User: The target is a bacterial AbiV family abortive infection protein.

Target: MVTRQPLPTARQSARGVGLAADNAWTHIECAEALRRAGHFGAASAHLVLAVEEAVKARVYFLWATLMTEMKQEELRKLLYTHRIRHGSAVYDSMSKPARTAIALWHIDHPVKEIDRKALARILARHSEAFPLAWAENADKDKQRGMHVDWDGRRWKTPVSVTEEQYQRRFVRCLDFVITTRAAVGLF

Starting binder: MKRLTFKSLRRKYERAKRIIKKNTKDKQFAKDLLDLWKHFFIFGPDPVAMIDDIFEVLEILLGIKLP

Predicted starting complex, target first:
């Protein structure tokens, strides 16, 4: 599509924060309703959608605050490119030292004993693919939970997603949504 | 947990920008540090804590000590 959507003004973006934060919570509620009904694939897809909406709330908050300090193309990528909302494009555009710092804060390890050379190697592995396992798998998890697909040798169907797979993602997704809503003034 | 306002977030951003501009002449590195600041807010586990913690990261990456 060649036509670009107009970007929201600062005032419109400020309203968008609440709308997206509320919708993130709605998706958490949908996920849990689907889990109780035994539909773990569809439930997991809603967890991904919840995180996407929470990211959008943070993006709208940032745009409302810093409109003149962000490039319009960066904002469009964050809002309208599904893959970018999971962090990969923003992460990949950063310098090596900045990517190293981000990798530290997304890795579940104490970093006080890791030298910078080891950190640079960790960052290089992440910068050649999606950053962090969450961002890399989020789109696949959404598609996996929503669609019946032929992968070249077998059918993939949402009914094969287990409750254990759902619960592992639920804890992380819920925390992200709650923390976002608390930070941007919705509780 | 303290909520953010648009004004308080702008003040933190402007402080980060001043610190970066004062301590490096490398324009691409300065841009990368500001992009890191935005990334911490967008994707960090706690956007309030991450925005404050980035000043410690700036000390490390710029080789300075803030008051």
């Amino acid at each position: 599509m060649v036509t670009r959507q107009p970007l929201p003004t600062a005032r419109q973006s400020a309203r968008g924060v609440g709308l997206a934060a509320d919708n993130a919570w709605t998706h958490i509620e949908c996920a849990e309703a689907l889990r109780r009904a035994g539909h773990f694939g569809a439930a997991s897809a809603h967890l991904v959608l919840a995180v996407e909406e929470a990211v959008k709330a943070r993006v709208y908050f940032l745009w409302a605050t810093l409109m003149t300090e962000m490039k319009q193309e960066e904002l469009r990528k964050l809002l309208y490119t599904h893959r970018i909302r999971h962090g990969s494009a923003v992460y990949d555009s950063m310098s090596k030292p900045a990517r190293t710092a981000i990798a530290l804060w997304h890795i579940d390890h104490p970093v006080k004993e890791i030298d910078r050379k080891a950190l640079a190697r960790i960052l290089a592995r992440h910068s050649e693919a999606f950053p962090l396992a969450w961002a890399e798998n989020a789109d696949k998890d959404k598609q996996r939970g929503m669609h019946v697909d032929w992968d070249g040798r077998r059918w993939k169907t949402p009914v094969s997603v287990t409750e254990e797979q759902y619960q592992r993602r639920f804890v992380r997704c819920l925390d992200f949504v709650i923390t976002t809503r608390a930070a941007v003034g919705l509780f | 947990m303290k909520r953010l306002t648009f004004k308080s977030l702008r003040r933190k951003y402007e402080r980060a920008k001043r610190i970066i501009k004062k301590n490096t002449k490398d324009k691409q590195f300065a841009k990368d540090l500001l992009d890191l600041w935005k990334h911490f807010f967008i994707f960090g586990p706690d956007p309030v804590a991450m925005i404050d913690d980035i000043f410690e990261v700036l000390e490390i990456l710029l080789g300075i000590k803030l008051p």

All structures here are computed, so every effect on binding is a prediction rather than a measurement.

The first trial is Y13V+D32W+L61D. Binder Y13, in helix 1, rests on target L66 and E69; D32 and L61 have no steady partners. Would this be worth keeping for binding?

Model: No, predicted binding declines sharply. W32 reaches target A101 and L104, and D61 pairs with target R121, but V13 loses the tyrosine's contacts and the binder shifts. Losing the ring may contribute, though no mutation is isolated.

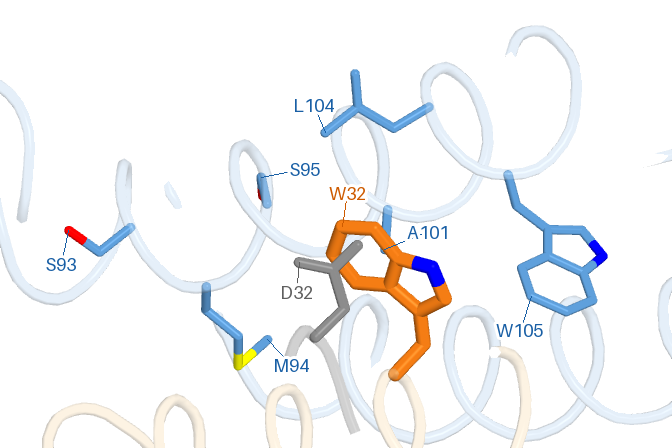
D32W near target A101 and L104, with the old side chain gray, the new one orange and target residues blue. Only one of the repeated predictions is pictured each time, with dashes for its possible hydrogen bonds; the discussion ignores those that don't recur across predictions.

User: Binder loop residue R3 hydrogen-bonds to target G185, T5 grazes target F61, and L36 touches target I102. Any binding benefit from R3M+T5W+L36M?

Model: No predicted benefit, no harm. W5 covers target F61, A183 and G185, and M36 adds target A98. The binder shifts and its positions 3 and 4 lose contacts, so the changes may cancel.

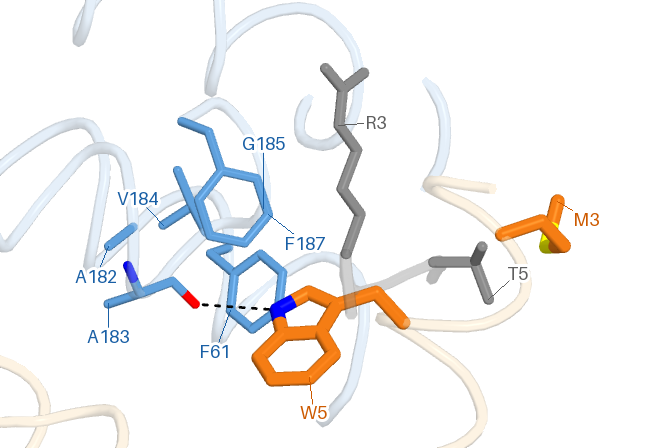
T5W and R3M near target F61, A183 and G185.

User: Binder P47 starts helix 3 against target R58 and A183. Give me a call on P47L: keep, cut, or indifferent?

Model: Cut; modelled binding worsens greatly. Leucine touches the same residues, so its contacts explain little. Proline's rigid ring may help shape this turn.

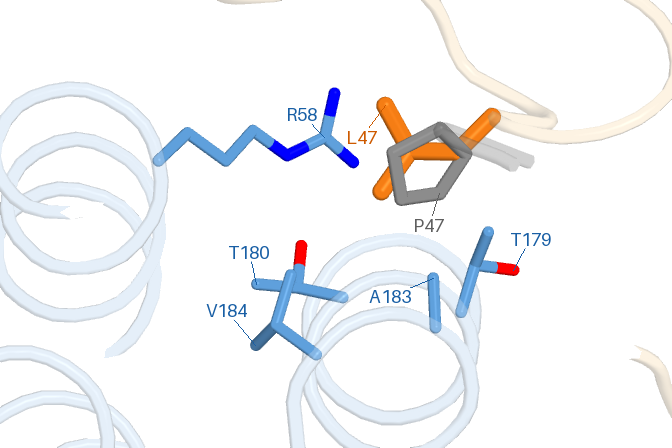
P47L near target R58 and A183.

User: In helix 2, binder F41 lies against target R58, F61 and L62. Would F41V make the binder better?

Model: Probably not; it looks worse. Valine keeps the backbone hydrogen bond to target R58 but packs only against L62, and is presumably too small to replace the ring.

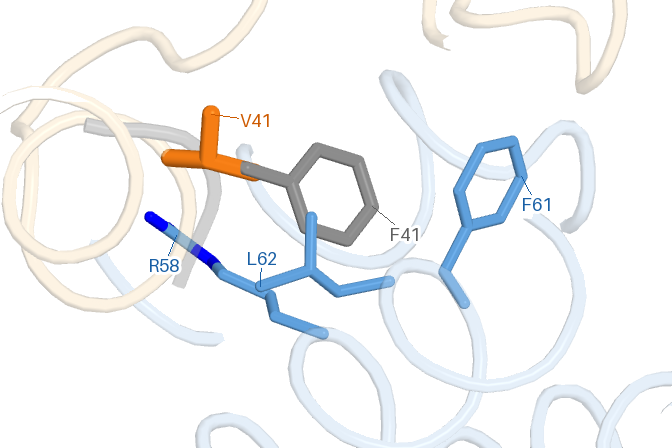
F41V near target R58, F61 and L62.

User: Binder R10 hydrogen-bonds to target T65, K17 forms a salt bridge with target E69, and F40 has no steady partner. Is R10D+K17H+F40Y likely to harm binding?

Model: Yes, it is predicted to be very harmful. No reliable bound arrangement emerges. Removing positive charges near acidic target E69 is one possible cause.

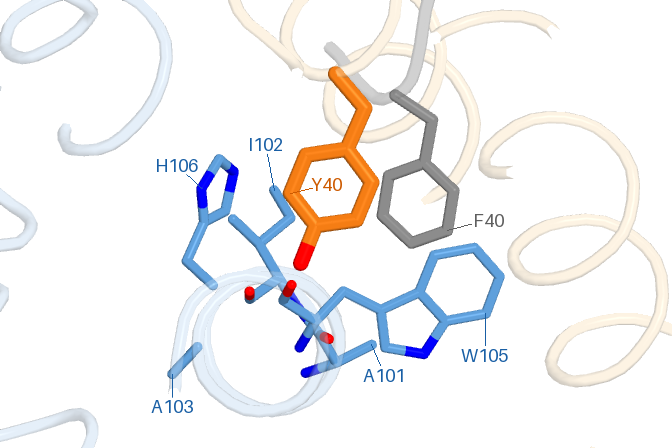
F40Y overlaid on the earlier design's pose, near target I102 and W105.

User: Does F40M alone, at that unengaged helix 2 position, undermine what the best design so far does well?

Model: No, it keeps pace in the predictions. Methionine reaches target H126, apparently to little effect, so the starting design stays.

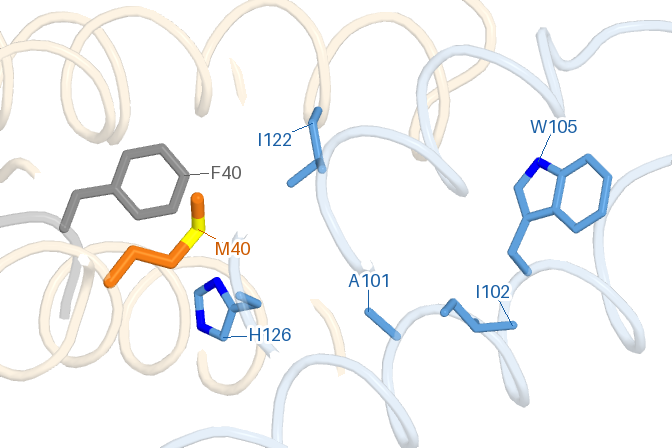
F40M near target I122 and H126.

User: Next door, binder H39 only brushes target G87 and Y91. If H39Y were adopted, would it be worth keeping?

Model: Yes, predicted binding improves, and H39Y is carried forward. Tyrosine settles against target S93, suggesting that the longer aromatic side chain spans a gap histidine leaves open.

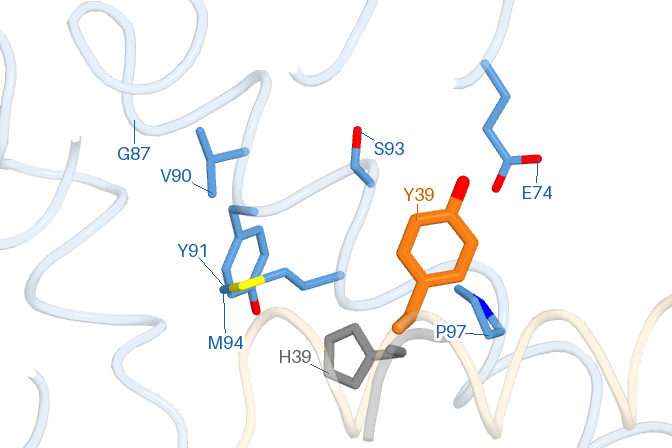
H39Y near target G87, Y91 and S93.

User: Binder K38 now touches target L62 and forms a salt bridge with target E74. Any benefit from K38M?

Model: None; it is a predicted liability. Methionine meets target L62 and M70, but that greasy contact probably cannot repay the lost charge pairing.

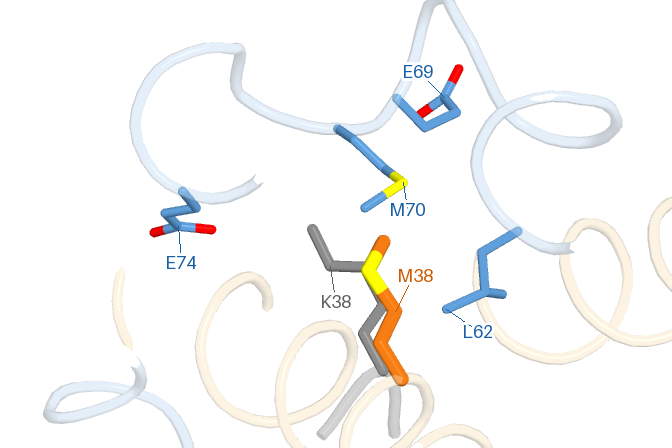
K38M near target L62, M70 and E74.

User: Binder I42, late in helix 2, nestles against target V59 and L62 while its backbone hydrogen-bonds to target R58. Keep, cut, or indifferent on I42Y?

Model: Cut; computed binding is far worse. Tyrosine adds target L78 but loses the R58 bond, perhaps because its bulk displaces the backbone.

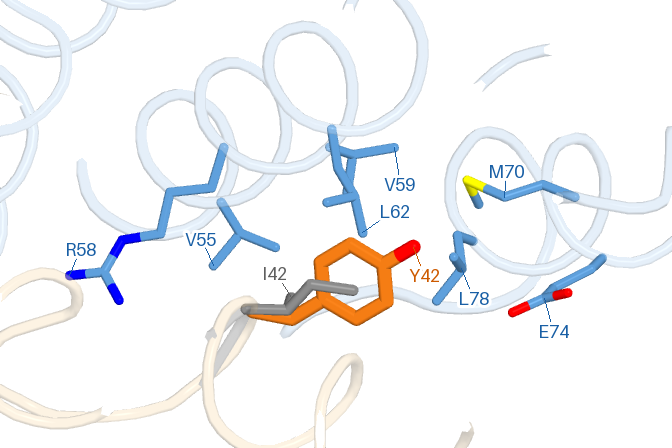
I42Y near target R58, V59, L62 and L78.

User: Y13F+I42M+V57T changes that isoleucine too, along with binder Y13, on target L66 and E69, and V57, on target L119 and I122. Would it make the binder better?

Model: Probably not; the prediction is worse. F13 keeps its partners, but M42 loses the bond to target R58 while reaching L78, and the more polar T57 gives up target L119. Either loss could matter.

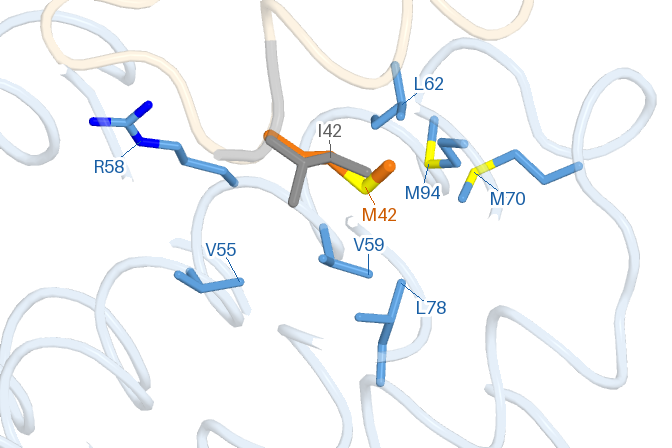
I42M near target R58, L62 and L78.

User: Binder R10 bonds to target T65's backbone, E14 sits near the like-charged target E69, and D32 touches target T100. Is R10I+E14L+D32T likely to be harmful?

Model: Yes, a large loss is expected. I10 touches target T65 without the hydrogen bond, L14 has no steady partner, and T32 meets target A98. Any relief of charge repulsion seems outweighed.

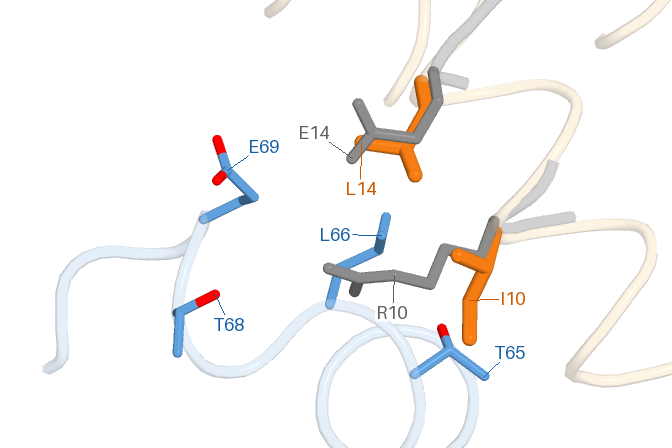
R10I and E14L near target T65 and E69.

User: Binder L4 touches target F61 and shares a backbone hydrogen bond with target A183. Binder R10 holds target T65, while binder L62 has no steady contact. Does L4I+R10K+L62F undermine the best design so far?

Model: No, it is predicted to build on it, and all three mutations are carried forward. I4 keeps its contacts and adds packing against target A183, F62 meets target W105, and K10 only skims target T65 and L66. Added packing at both ends of the binder may explain the gain, but the credit is shared.

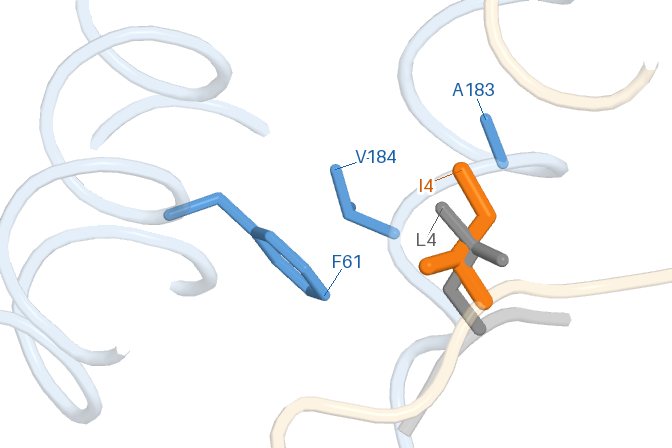
L4I near target F61 and A183.

User: In helix 2, binder D35 touches target M94 near E74, F40 lies on target L123 and H126, and I42 still bonds to target R58. Would D35T+F40E+I42L be worth keeping?

Model: No, modelled binding declines. T35 retains target M94, and E40 gains a salt bridge to target R99 and a hydrogen bond to Y91. However, L42 loses the R58 bond, as tyrosine and methionine do, hinting that isoleucine's shape positions the backbone.

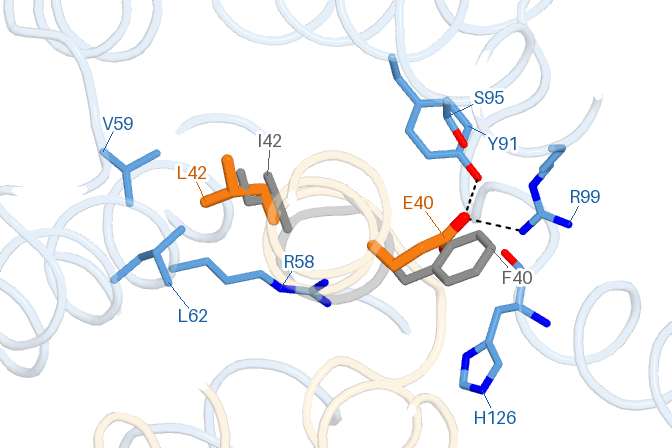
I42L and F40E near target R58, Y91 and R99.

User: Binder K2 has no steady partner, R3 leans on target G185, and K38 now touches target M94. Any benefit from K2L+R3L+K38Y?

Model: None; the set is a predicted liability. Y38 adds target T68, E69 and M70, but the leucines contribute little contact, and binder I4 loses target F61 and its backbone bond to A183. A loosened N-terminal loop may outweigh the gains.

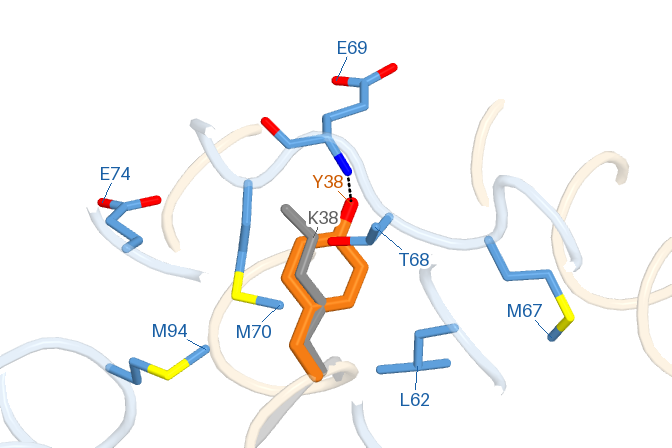
K38Y near target T68, E69, M70 and M94.

User: Binder F41 still sits against target R58, F61 and L62. What is your call on F41K?

Model: Cut; predicted binding worsens greatly, with no dependable placement on the target. Lysine would remove the ring and put positive charge beside target R58. Together with F41V, this suggests the site needs a large nonpolar side chain.

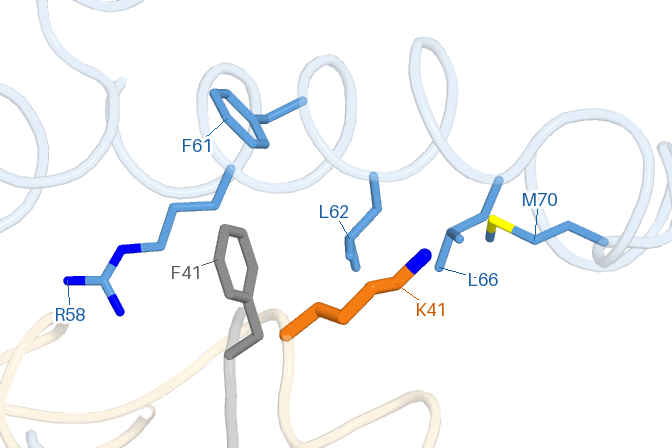
F41K overlaid on the earlier design's pose, near target R58, F61 and L62.

User: Binder F6 fits among target A14, V17, F61, A64 and T65. Binder L36 touches target S95 and A98, and V48 touches target A183. Would F6M+L36A+V48L improve the binder?

Model: Probably not; it looks worse. L48 keeps its partner, but M6 loses target V17 and A36 hardly reaches the target. Thinner hydrophobic packing is a plausible cause.

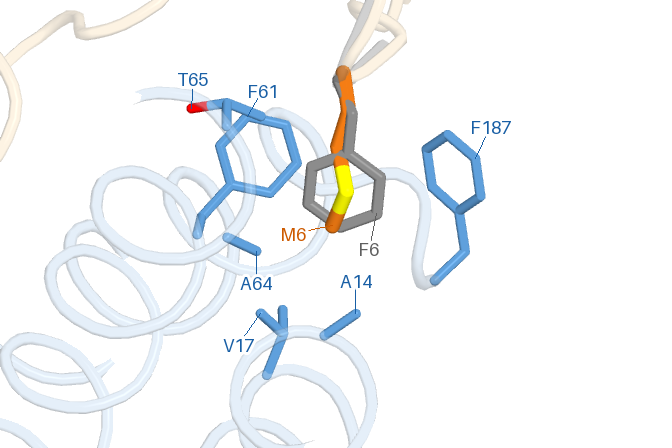
F6M near target A14, V17 and F61.

User: Binder I4 holds target F61 and A183, L9 touches target F61 and T65, and L61 contacts target I102 and W105. Is I4V+L9R+L61G likely to harm binding?

Model: Yes, the predicted harm is large. The binder shifts, V4 disengages, R9 keeps only target F61, and G61 merely grazes target K112, I114 and D115. Shrinking or charging these hydrophobic side chains probably loosens both ends.

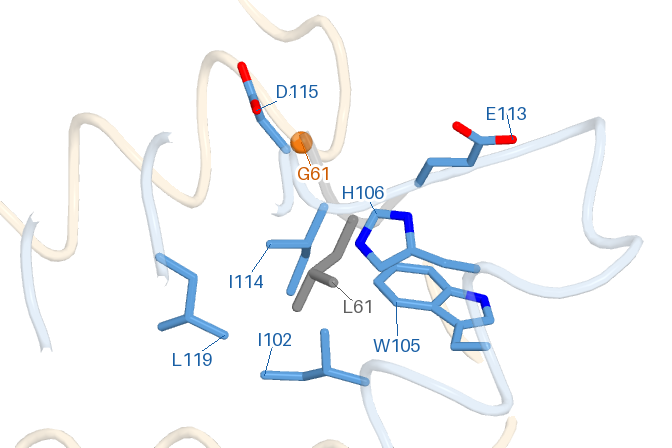
L61G near target I102, W105 and D115.

User: Which design is best overall?

Model: The one carrying L4I+R10K+H39Y+L62F, which has a confidently modelled interface and is predicted to bind far better than the start.

Final binder: MKRITFKSLKRKYERAKRIIKKNTKDKQFAKDLLDLWKYFFIFGPDPVAMIDDIFEVLEILFGIKLP

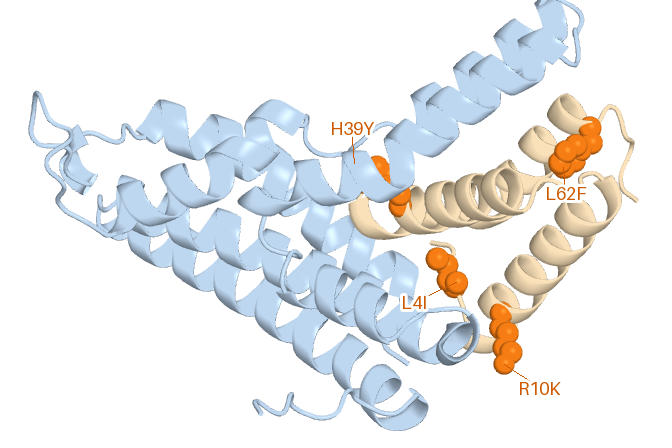
The final complex, with the target pale blue, the binder pale orange and the L4I+R10K+H39Y+L62F side chains as orange spheres.

User: What does this target want from a binder?

Model: The predictions favor a closely fitted hydrophobic core around target R58, V59, F61 and L62. On the binder, that means an aromatic ring at 41, isoleucine at 42 with its backbone bond to target R58, and proline at 47. They also favor tyrosine at 39, which finally lies along target V90, Y91, M94 and S95 and hydrogen-bonds to target E128, and lysine over methionine at 38.

With less certainty, because the mutations come in groups, they favor substantial nonpolar side chains at binder 4, 6 and 9 around target F61, a ring at binder 13, and hydrophobic residues at binder 61 and 62 near target I102 and W105.

They disfavor shrinking or charging binder 41, reshaping 42 or 47, and, tentatively, removing positive charge from helix 1. Extra contacts elsewhere seldom appear to compensate for disturbing these positions.